# Mutating a helical minibinder against a Jannaschia phage protein

The surface this binder covers is a stretch of strands and loops on a putative phiE125 gp8 family phage protein from Jannaschia. It offers exposed backbone for hydrogen bonding, valines and leucines to pack against, and an aromatic patch to one side. The 73-residue minibinder meets it with helices 1 and 3.

Target sequence: MVLRVLETEALADAALPVAQLATHMRLAEGYALVPGQEDRLRLRLRAAIATIERRLGLILIAREVVLTGPGGAARIAVPVGPNAVLVSVEQELGGVTSAITGGVLRLEDTLGPVLELPKAPPETAQLRVILQAGFANWDAVPAELAQAVLAWGEALDLGEDAPKAAERLIAPWRAARIGARV

Starting binder: SVEEDRVEAALAQLDQIVEKVRKTGDPEAIERAERRAREARALRETAGSLRAFLRALIKAIQEIGSEFFEYLQ

Backbone model:
């Protein structure tokens, strides 16, 4: 029984580490006064964050995530982290959408979080699960991942390929996530 | 209600993450996690709605999880 990510909420402008990227790139104080520059940096950060999140299966900055999958089980693995928090569970059955109450995320030691429902939804139901997931804010992102985002954002701004340094920083995190999926 | 159900689920999750921090045996980490949890629960009295309280609980869970991420792996 597998849930998959259908949609991830767009990051708010205020959540993006624009000043940190500007510092990483050694832009002068007052960089924000250059027309279009903040918007360009935001675009690079959105791309860098999305790329790293996709490669790691993690949400770096806390926001809403929509998952979908079939019914049939009362215990369902959640493929999204860190810090996933249940917001809602709905099922669609026979064209009718209804809320499922009583669901709780269980923090299992070996497989990541598990969504536990009071009873198994019908196998023919389509589930829609909404979570909040991610590190609380940019300052809470582990240093290696934060540095990888900034390095990747800089490379994107220069029109360069993914930097080897950024790939090295995320590699241990990717290995841990792949192992957990098994 | 659906909102009450979501708050109950978040409270259970808050208890779980604090319990995982307790299992580390680190008294400073435990104290900080327990304090954050108490502060979040206390917001029930001042929150303007169950939805606002739910947002506060979610924030607390994610702050504890982020602060103690390496301990909780």
């Amino acid at each position: 029984m597998v849930l998959r990510v259908l949609e991830t909420e767009a990051l708010a402008d205020a959540a993006l580490p624009v000043a940190q990227l500007a510092t990483h790139m050694r832009l002068a104080e007052g960089y924000a006064l250059v027309p279009g520059q903040e918007d360009r940096l935001r675009l690079r950060l959105r791309a860098a964050i999305a790329t790293i999140e996709r490669r790691l299966g993690l949400i770096l900055i806390a926001r809403e995530v929509v998952l979908t999958g079939p019914g049939g089980a009362a215990r369902i693995a959640v493929p999204v982290g860190p810090n996933a928090v249940l917001v809602s569970v709905e099922q669609e059955l026979g064209g009718v959408t209804s809320a499922i109450t009583g669901g709780v995320l269980r923090l299992e030691d070996t497989l990541g979080p598990v969504l536990e429902l009071p009873k198994a939804p019908p196998e023919t139901a389509q589930l829609r699960v909404i979570l909040q997931a991610g590190f609380a804010n940019w300052d809470a992102v582990p240093a290696e991942l934060a540095q990888a985002v900034l390095a990747w954002g800089e490379a994107l701004d220069l029109g360069e390929d993914a930097p080897k340094a950024a790939e090295r920083l995320i590699a241990p995190w990717r290995a841990a996530r792949i192992g957990a999926r098994v | 209600s659906v909102e009450e159900d979501r708050v109950e689920a978040a409270l259970a999750q808050l208890d779980q993450i604090v319990e995982k921090v307790r299992k580390t045996g680190d008294p400073e980490a435990i104290e900080r996690a327990e304090r954050r949890a108490r502060e979040a629960r206390a917001l029930r009295e001042t929150a303007g709605s169950l939805r606002a309280f739910l947002r506060a609980l979610i924030k607390a869970i994610q702050e504890i999880g982020s602060e103690f991420f390496e301990y909780l792996q």

Every structure and every change in binding described here is predicted by computation, not measured. Each candidate is compared with its parent, the best design up to that point, and its mutations carry forward only if it becomes the new parent.

## V2A, Q16L and I58M

With V2A, Q16L and I58M, computed binding goes down sharply, and no reliable pose emerges. The parent's Gln16 hydrogen-bonds to the backbone of target Leu105 and Leu107, which a leucine side chain cannot do. That is a plausible cause, though binder Ile58, against target Val85 and Gln132, changes too.

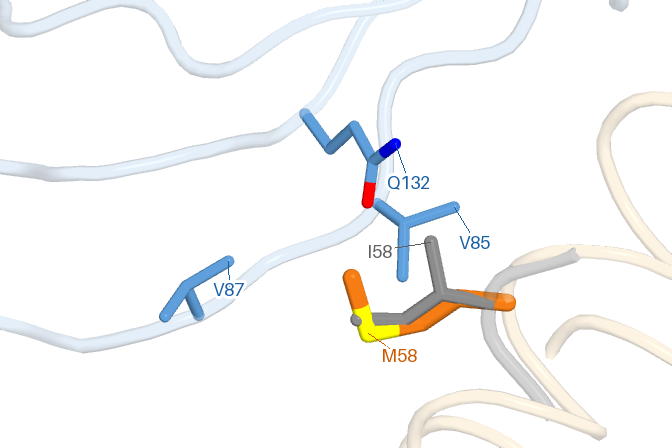
I58M beside target Val85, Val87 and Gln132, with the old side chain gray, the new one orange and target residues blue. Here and below, any dashes link polar atoms that lie close in one sampled model; the text follows the consensus of the predictions, so the two can differ.

## Q62A and E63D

Q62A and E63D lower computed binding. In helix 3, Gln62 rests against target Asn83, whereas alanine meets target Ala136 instead. Binder position 63 only grazes Ala136 before and after, so losing glutamine's reach seems the likelier cost.

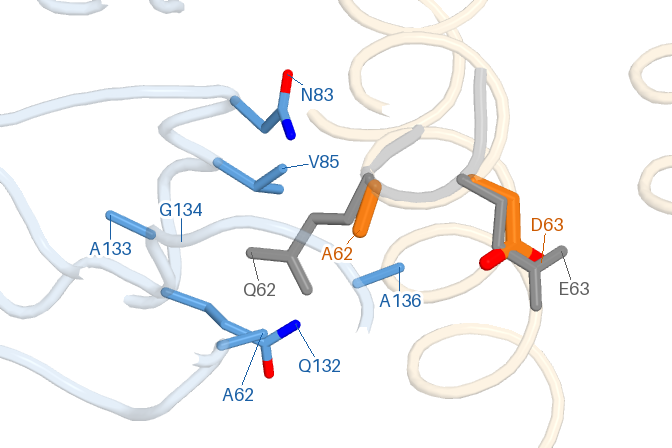
Q62A and E63D near target Asn83, Gln132 and Ala136.

## I17V, G65Y and S66V

Computed binding falls steeply with I17V, G65Y and S66V, and the binder's placement becomes uncertain. Valine lacks the hydroxyl that lets binder Ser66 bond to target Asn83 and the Ala136 backbone. A tyrosine replacing binder Gly65 may also crowd Asn83.

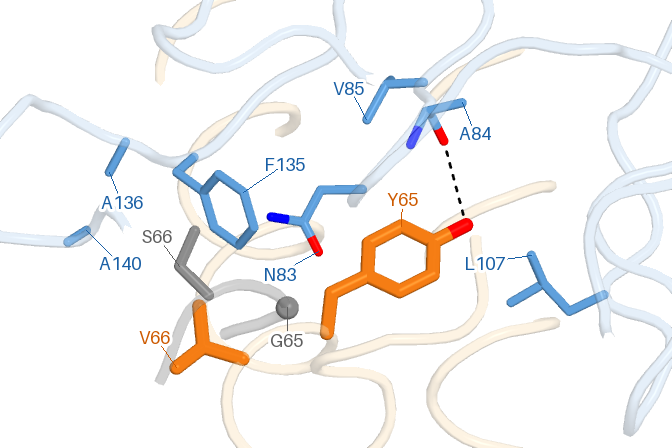
S66V and G65Y near target Asn83, Phe135 and Ala136.

## K20F, A37V and Q62N

K20F, A37V and Q62N send computed binding far down, leaving no trustworthy pose. The parent's Lys20 lies along target Leu107 and forms a salt bridge with Asp109, a pairing phenylalanine cannot keep. Binder position 62 also shortens, while Ala37, in helix 2, has no steady target contact to lose.

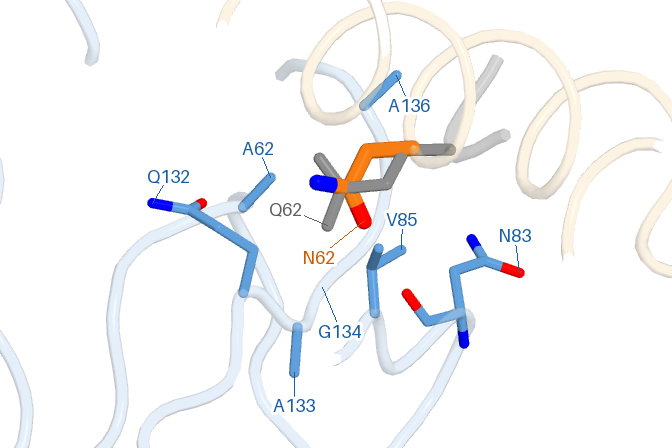
Q62N overlaid on the parent's pose, near target Asn83 and Gln132.

## I58N and F69W

The pair I58N and F69W takes computed binding down. Binder Asn58 keeps target Val85 but loses Gln132, and Trp69 stays on target Phe135 and Trp173 while trading Pro82 for Pro142. Binder Gln62 gains a bond to the Gln132 backbone, but Gln13 leaves target Leu105. A polar amide may be a poor partner for Val85.

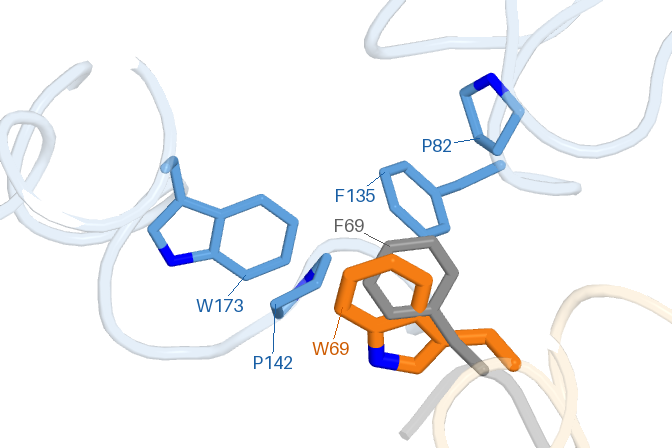
F69W among target Pro82, Phe135, Pro142 and Trp173.

## R6V, Q13L and I58W

After R6V, Q13L and I58W, computed binding is much lower, and the binder docks differently. Its Arg6 and Gln13 had bonded to the target backbone at Val87, Ala84 and Leu86. Now Val6 meets target Leu111, Leu13 brushes Arg174 and Arg177, and Trp58 bonds to the Thr110 backbone. The lost hydrogen bonds may have held the original alignment.

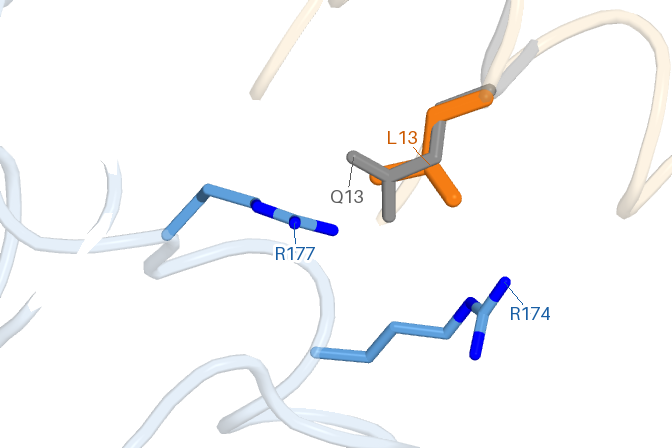
Q13L near target Arg174 and Arg177, with the old binder overlaid on the new pose.

## R51K and F69M

Computed binding goes up with R51K and F69M, making this candidate the parent. Binder position 51 has no lasting target contact either way. The flexible Met69 keeps target Phe135 and Trp173 but gives up Pro82, while binder Gln62 gains packing against target Gln132. These contacts do not clearly explain the rise.

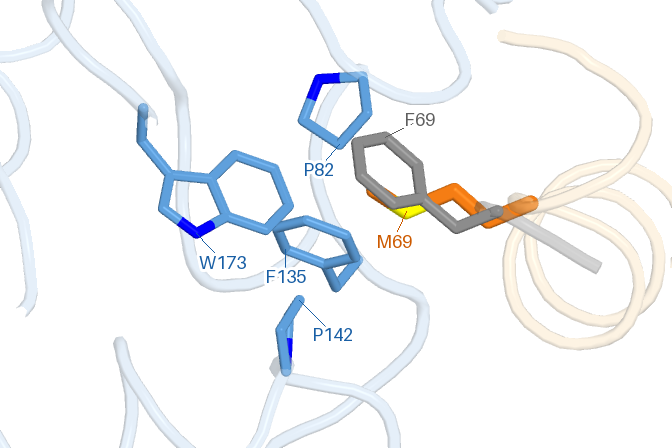
F69M beside target Pro82, Phe135 and Trp173.

## A9S, Q62E and E63D

A9S, Q62E and E63D bring a large drop in computed binding, with no dependable pose. In the parent, Gln62 and Glu63 lie against target Gln132 and Ala136 respectively. A new charge at 62 could be costly to bury, though its effect cannot be separated from the other two.

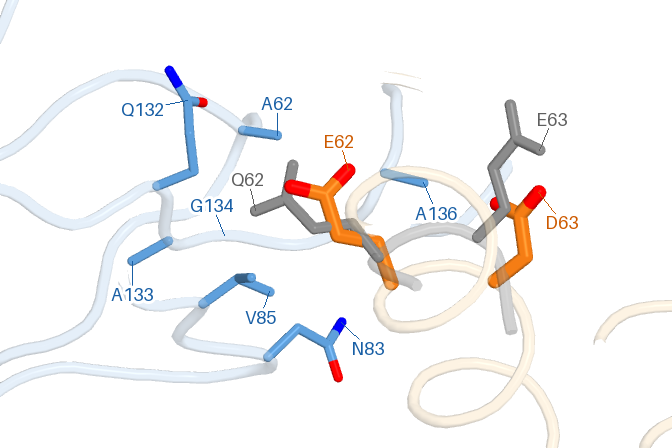
Q62E and E63D overlaid on the parent's pose, near target Asn83, Gln132 and Ala136.

## D5A and S66A

With D5A and S66A, computed binding drops heavily and the pose is unresolved. Both mutations remove hydrogen bonds: binder Asp5's to the backbone of target Gly102, and Ser66's to target Asn83 and Ala136. Either loss could be responsible.

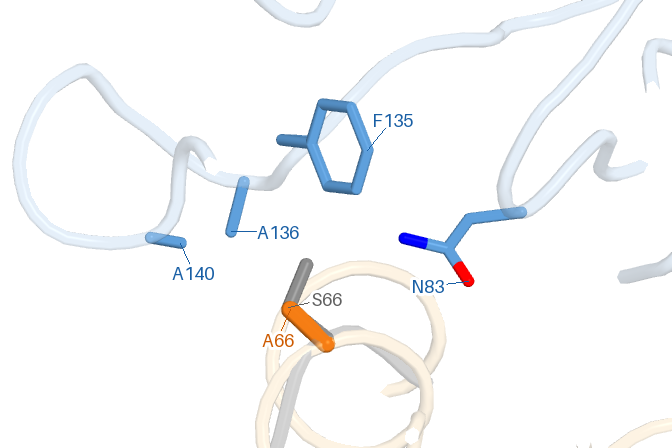
S66A overlaid on the parent's pose, beside target Asn83 and Ala136.

## A9S, Q13R and S66D

Computed binding goes far down with A9S, Q13R and S66D, and no convincing complex is predicted. Binder Gln13 bonds to the backbone of target Ala84 while fitting against Val85 and Leu105, where arginine may be too long. Aspartate at binder position 66 cannot donate a hydrogen bond as serine does.

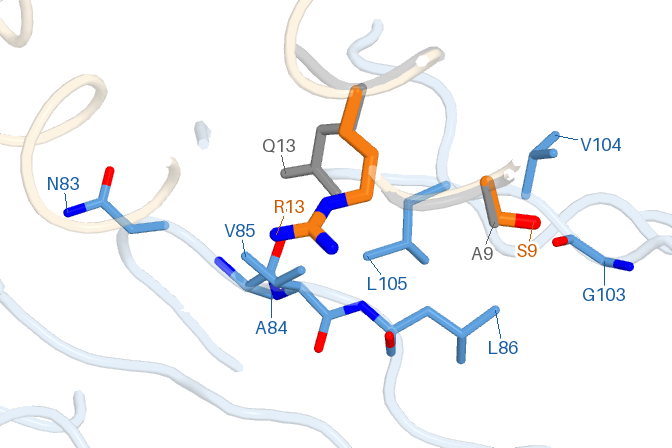
Q13R and A9S overlaid on the parent's pose, near target Ala84, Val85 and Leu105.

## D5A, R6Q and M69F

D5A, R6Q and M69F raise computed binding and give a new parent. Binder Ala5 still touches target Thr101, and Gln6 keeps the bond to the Val87 backbone. The restored Phe69 reaches beyond target Phe135 and Trp173 to Ile178, Gly179 and Val182, and binder Gln73 bonds to the Gly179 backbone.

This broader contact with the target's tail may explain the gain. Since D5A is tolerated here, S66A looks the likelier culprit in the previous candidate.

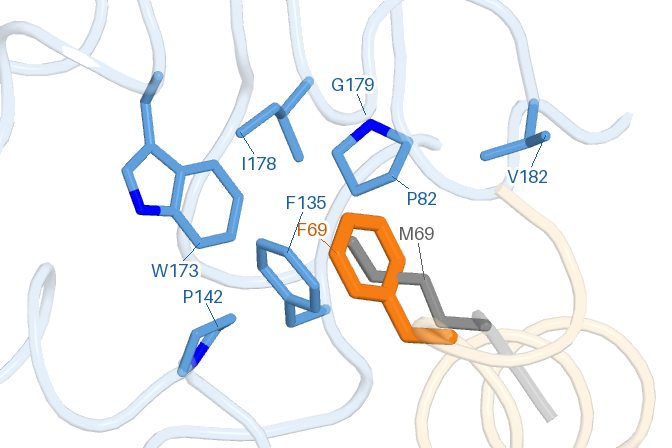
M69F with target Phe135, Trp173, Ile178, Gly179 and Val182.

## V2P, A5D and F69W

V2P, A5D and F69W pull computed binding down sharply. Binder position 2 loses target Ala99, while Asp5 stays on Thr101. Trp69 keeps the target's two aromatics but loses its tail, and binder Gln73 loses its bond there. Both tryptophan candidates fare worse, hinting that the larger ring fits poorly, though neither isolates it.

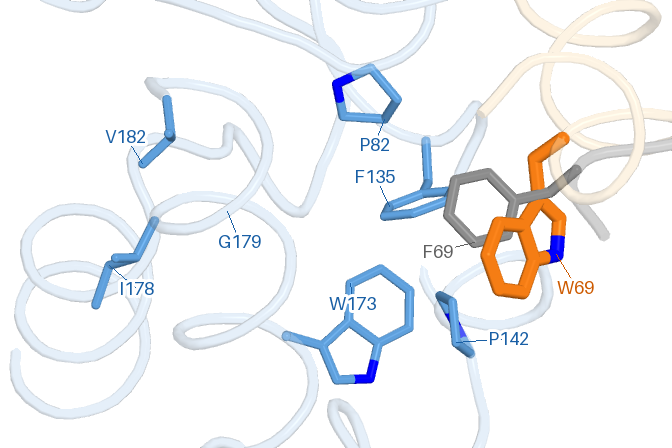
F69W with target Phe135, Trp173, Ile178 and Val182.

## A9V, Q16E and Q62E

A steep fall in computed binding follows A9V, Q16E and Q62E, and the binder cannot be placed reliably. Glutamate has glutamine's shape but no amide donor, which binder Gln16 probably needs at the backbone of target Leu105 and Leu107. Q62E again adds charge, here beside target Asn83, and Val9 adds bulk near target Gly103.

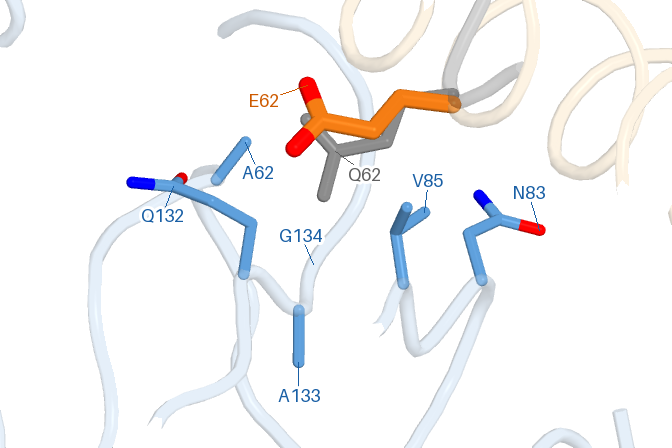
Q62E overlaid on the parent's pose, near target Asn83, Val85 and Gln132.

## Q6R, I17M and L54H

With Q6R, I17M and L54H, computed binding goes up, and all three carry forward. Binder His54 rests on target Val87, where leucine made no steady contact. Arg6 lies against target Ser88, giving up the Val87 backbone bond, and Met17 just reaches target Leu107. Wider coverage of the strands may outweigh the accompanying loss of contacts with target Ile178 and Gly179.

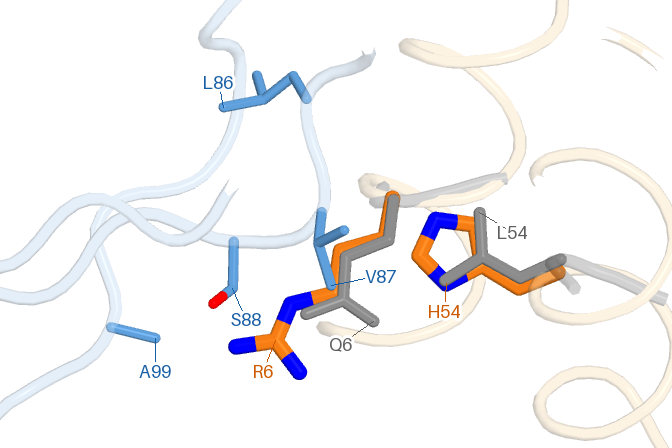
Q6R and L54H beside target Val87 and Ser88.

## A5Y, Q16W and M17I

Computed binding sinks far below the parent's with A5Y, Q16W and M17I. Binder Trp16 keeps target Leu107 but loses the Leu105 bond and the Arg106 packing, suggesting that an indole only partly replaces the amide. Tyr5 stays on target Thr101, and Ile17 slips out of contact. Binder Arg6 regains its bond to target Val87, but Val2 and His54 lose their packing.

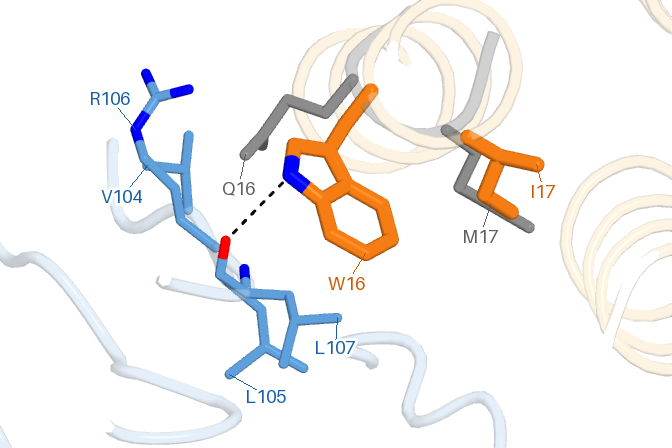
Q16W and M17I along target Leu105, Arg106 and Leu107.

## I58M, I61V and Q62S

I58M, I61V and Q62S lower computed binding greatly. Binder Met58 and Val61 both keep target Val85, but Met58 loses Val87 and Ser62 lacks glutamine's packing on Val85 and Gln132. Binder Val2 also leaves target Ala99. New hydrogen bonds to target Gln132, Gly134 and Ala136 apparently cannot make up for the thinner packing.

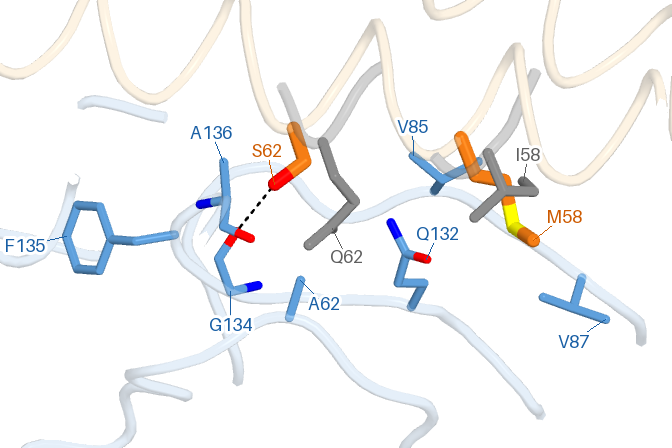
Q62S and I58M near target Val85, Val87, Gln132 and Gly134.

## Q13E, Q16R and K20D

With Q13E, Q16R and K20D, computed binding goes down steeply and no credible pose remains. Both backbone-binding glutamines of helix 1 become charged. Binder Asp20 would also face target Asp109, probably turning a salt bridge into repulsion.

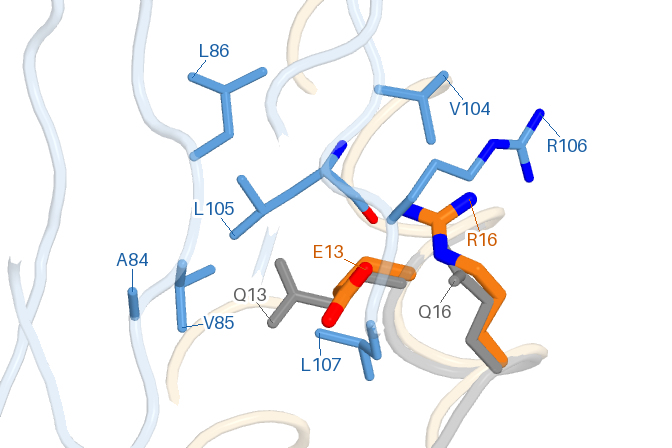
Q16R and Q13E overlaid on the parent's pose, near target Ala84, Leu105 and Leu107.

## The resulting design

The best design is the candidate made by Q6R, I17M and L54H, with computed binding far above the start. Its net mutations are D5A, I17M, R51K and L54H.

Final binder: SVEEARVEAALAQLDQMVEKVRKTGDPEAIERAERRAREARALRETAGSLKAFHRALIKAIQEIGSEFFEYLQ

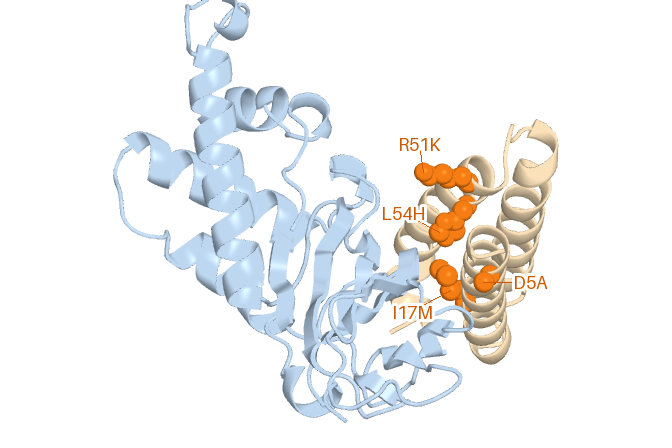
The final complex, with the target pale blue, the binder pale orange and side chains that differ from the start as orange spheres.

## What this target wants

Because the mutations always come in groups, preferences at single positions are inferences. On helix 1, the predictions favor glutamines at 13 and 16, bonding to the target backbone at Ala84, Leu105 and Leu107, and lysine at 20 opposite target Asp109. Positions 5 and 6 are more forgiving.

On helix 3, they favor His54, Ile58, Ile61 and Gln62 covering target Val85, Val87 and Gln132. Position 66 appears to need serine's small hydroxyl for target Asn83 and Ala136, and position 69 suits phenylalanine or methionine against target Phe135 and Trp173.

Computed binding goes down in candidates that put charged or hydrophobic residues at binder positions 13 or 16, replace Ile58 or Ser66, shorten or charge Gln62, or place tryptophan at 69. Overall, the predictions favor neutral hydrogen bonds to exposed backbone, with close packing around them.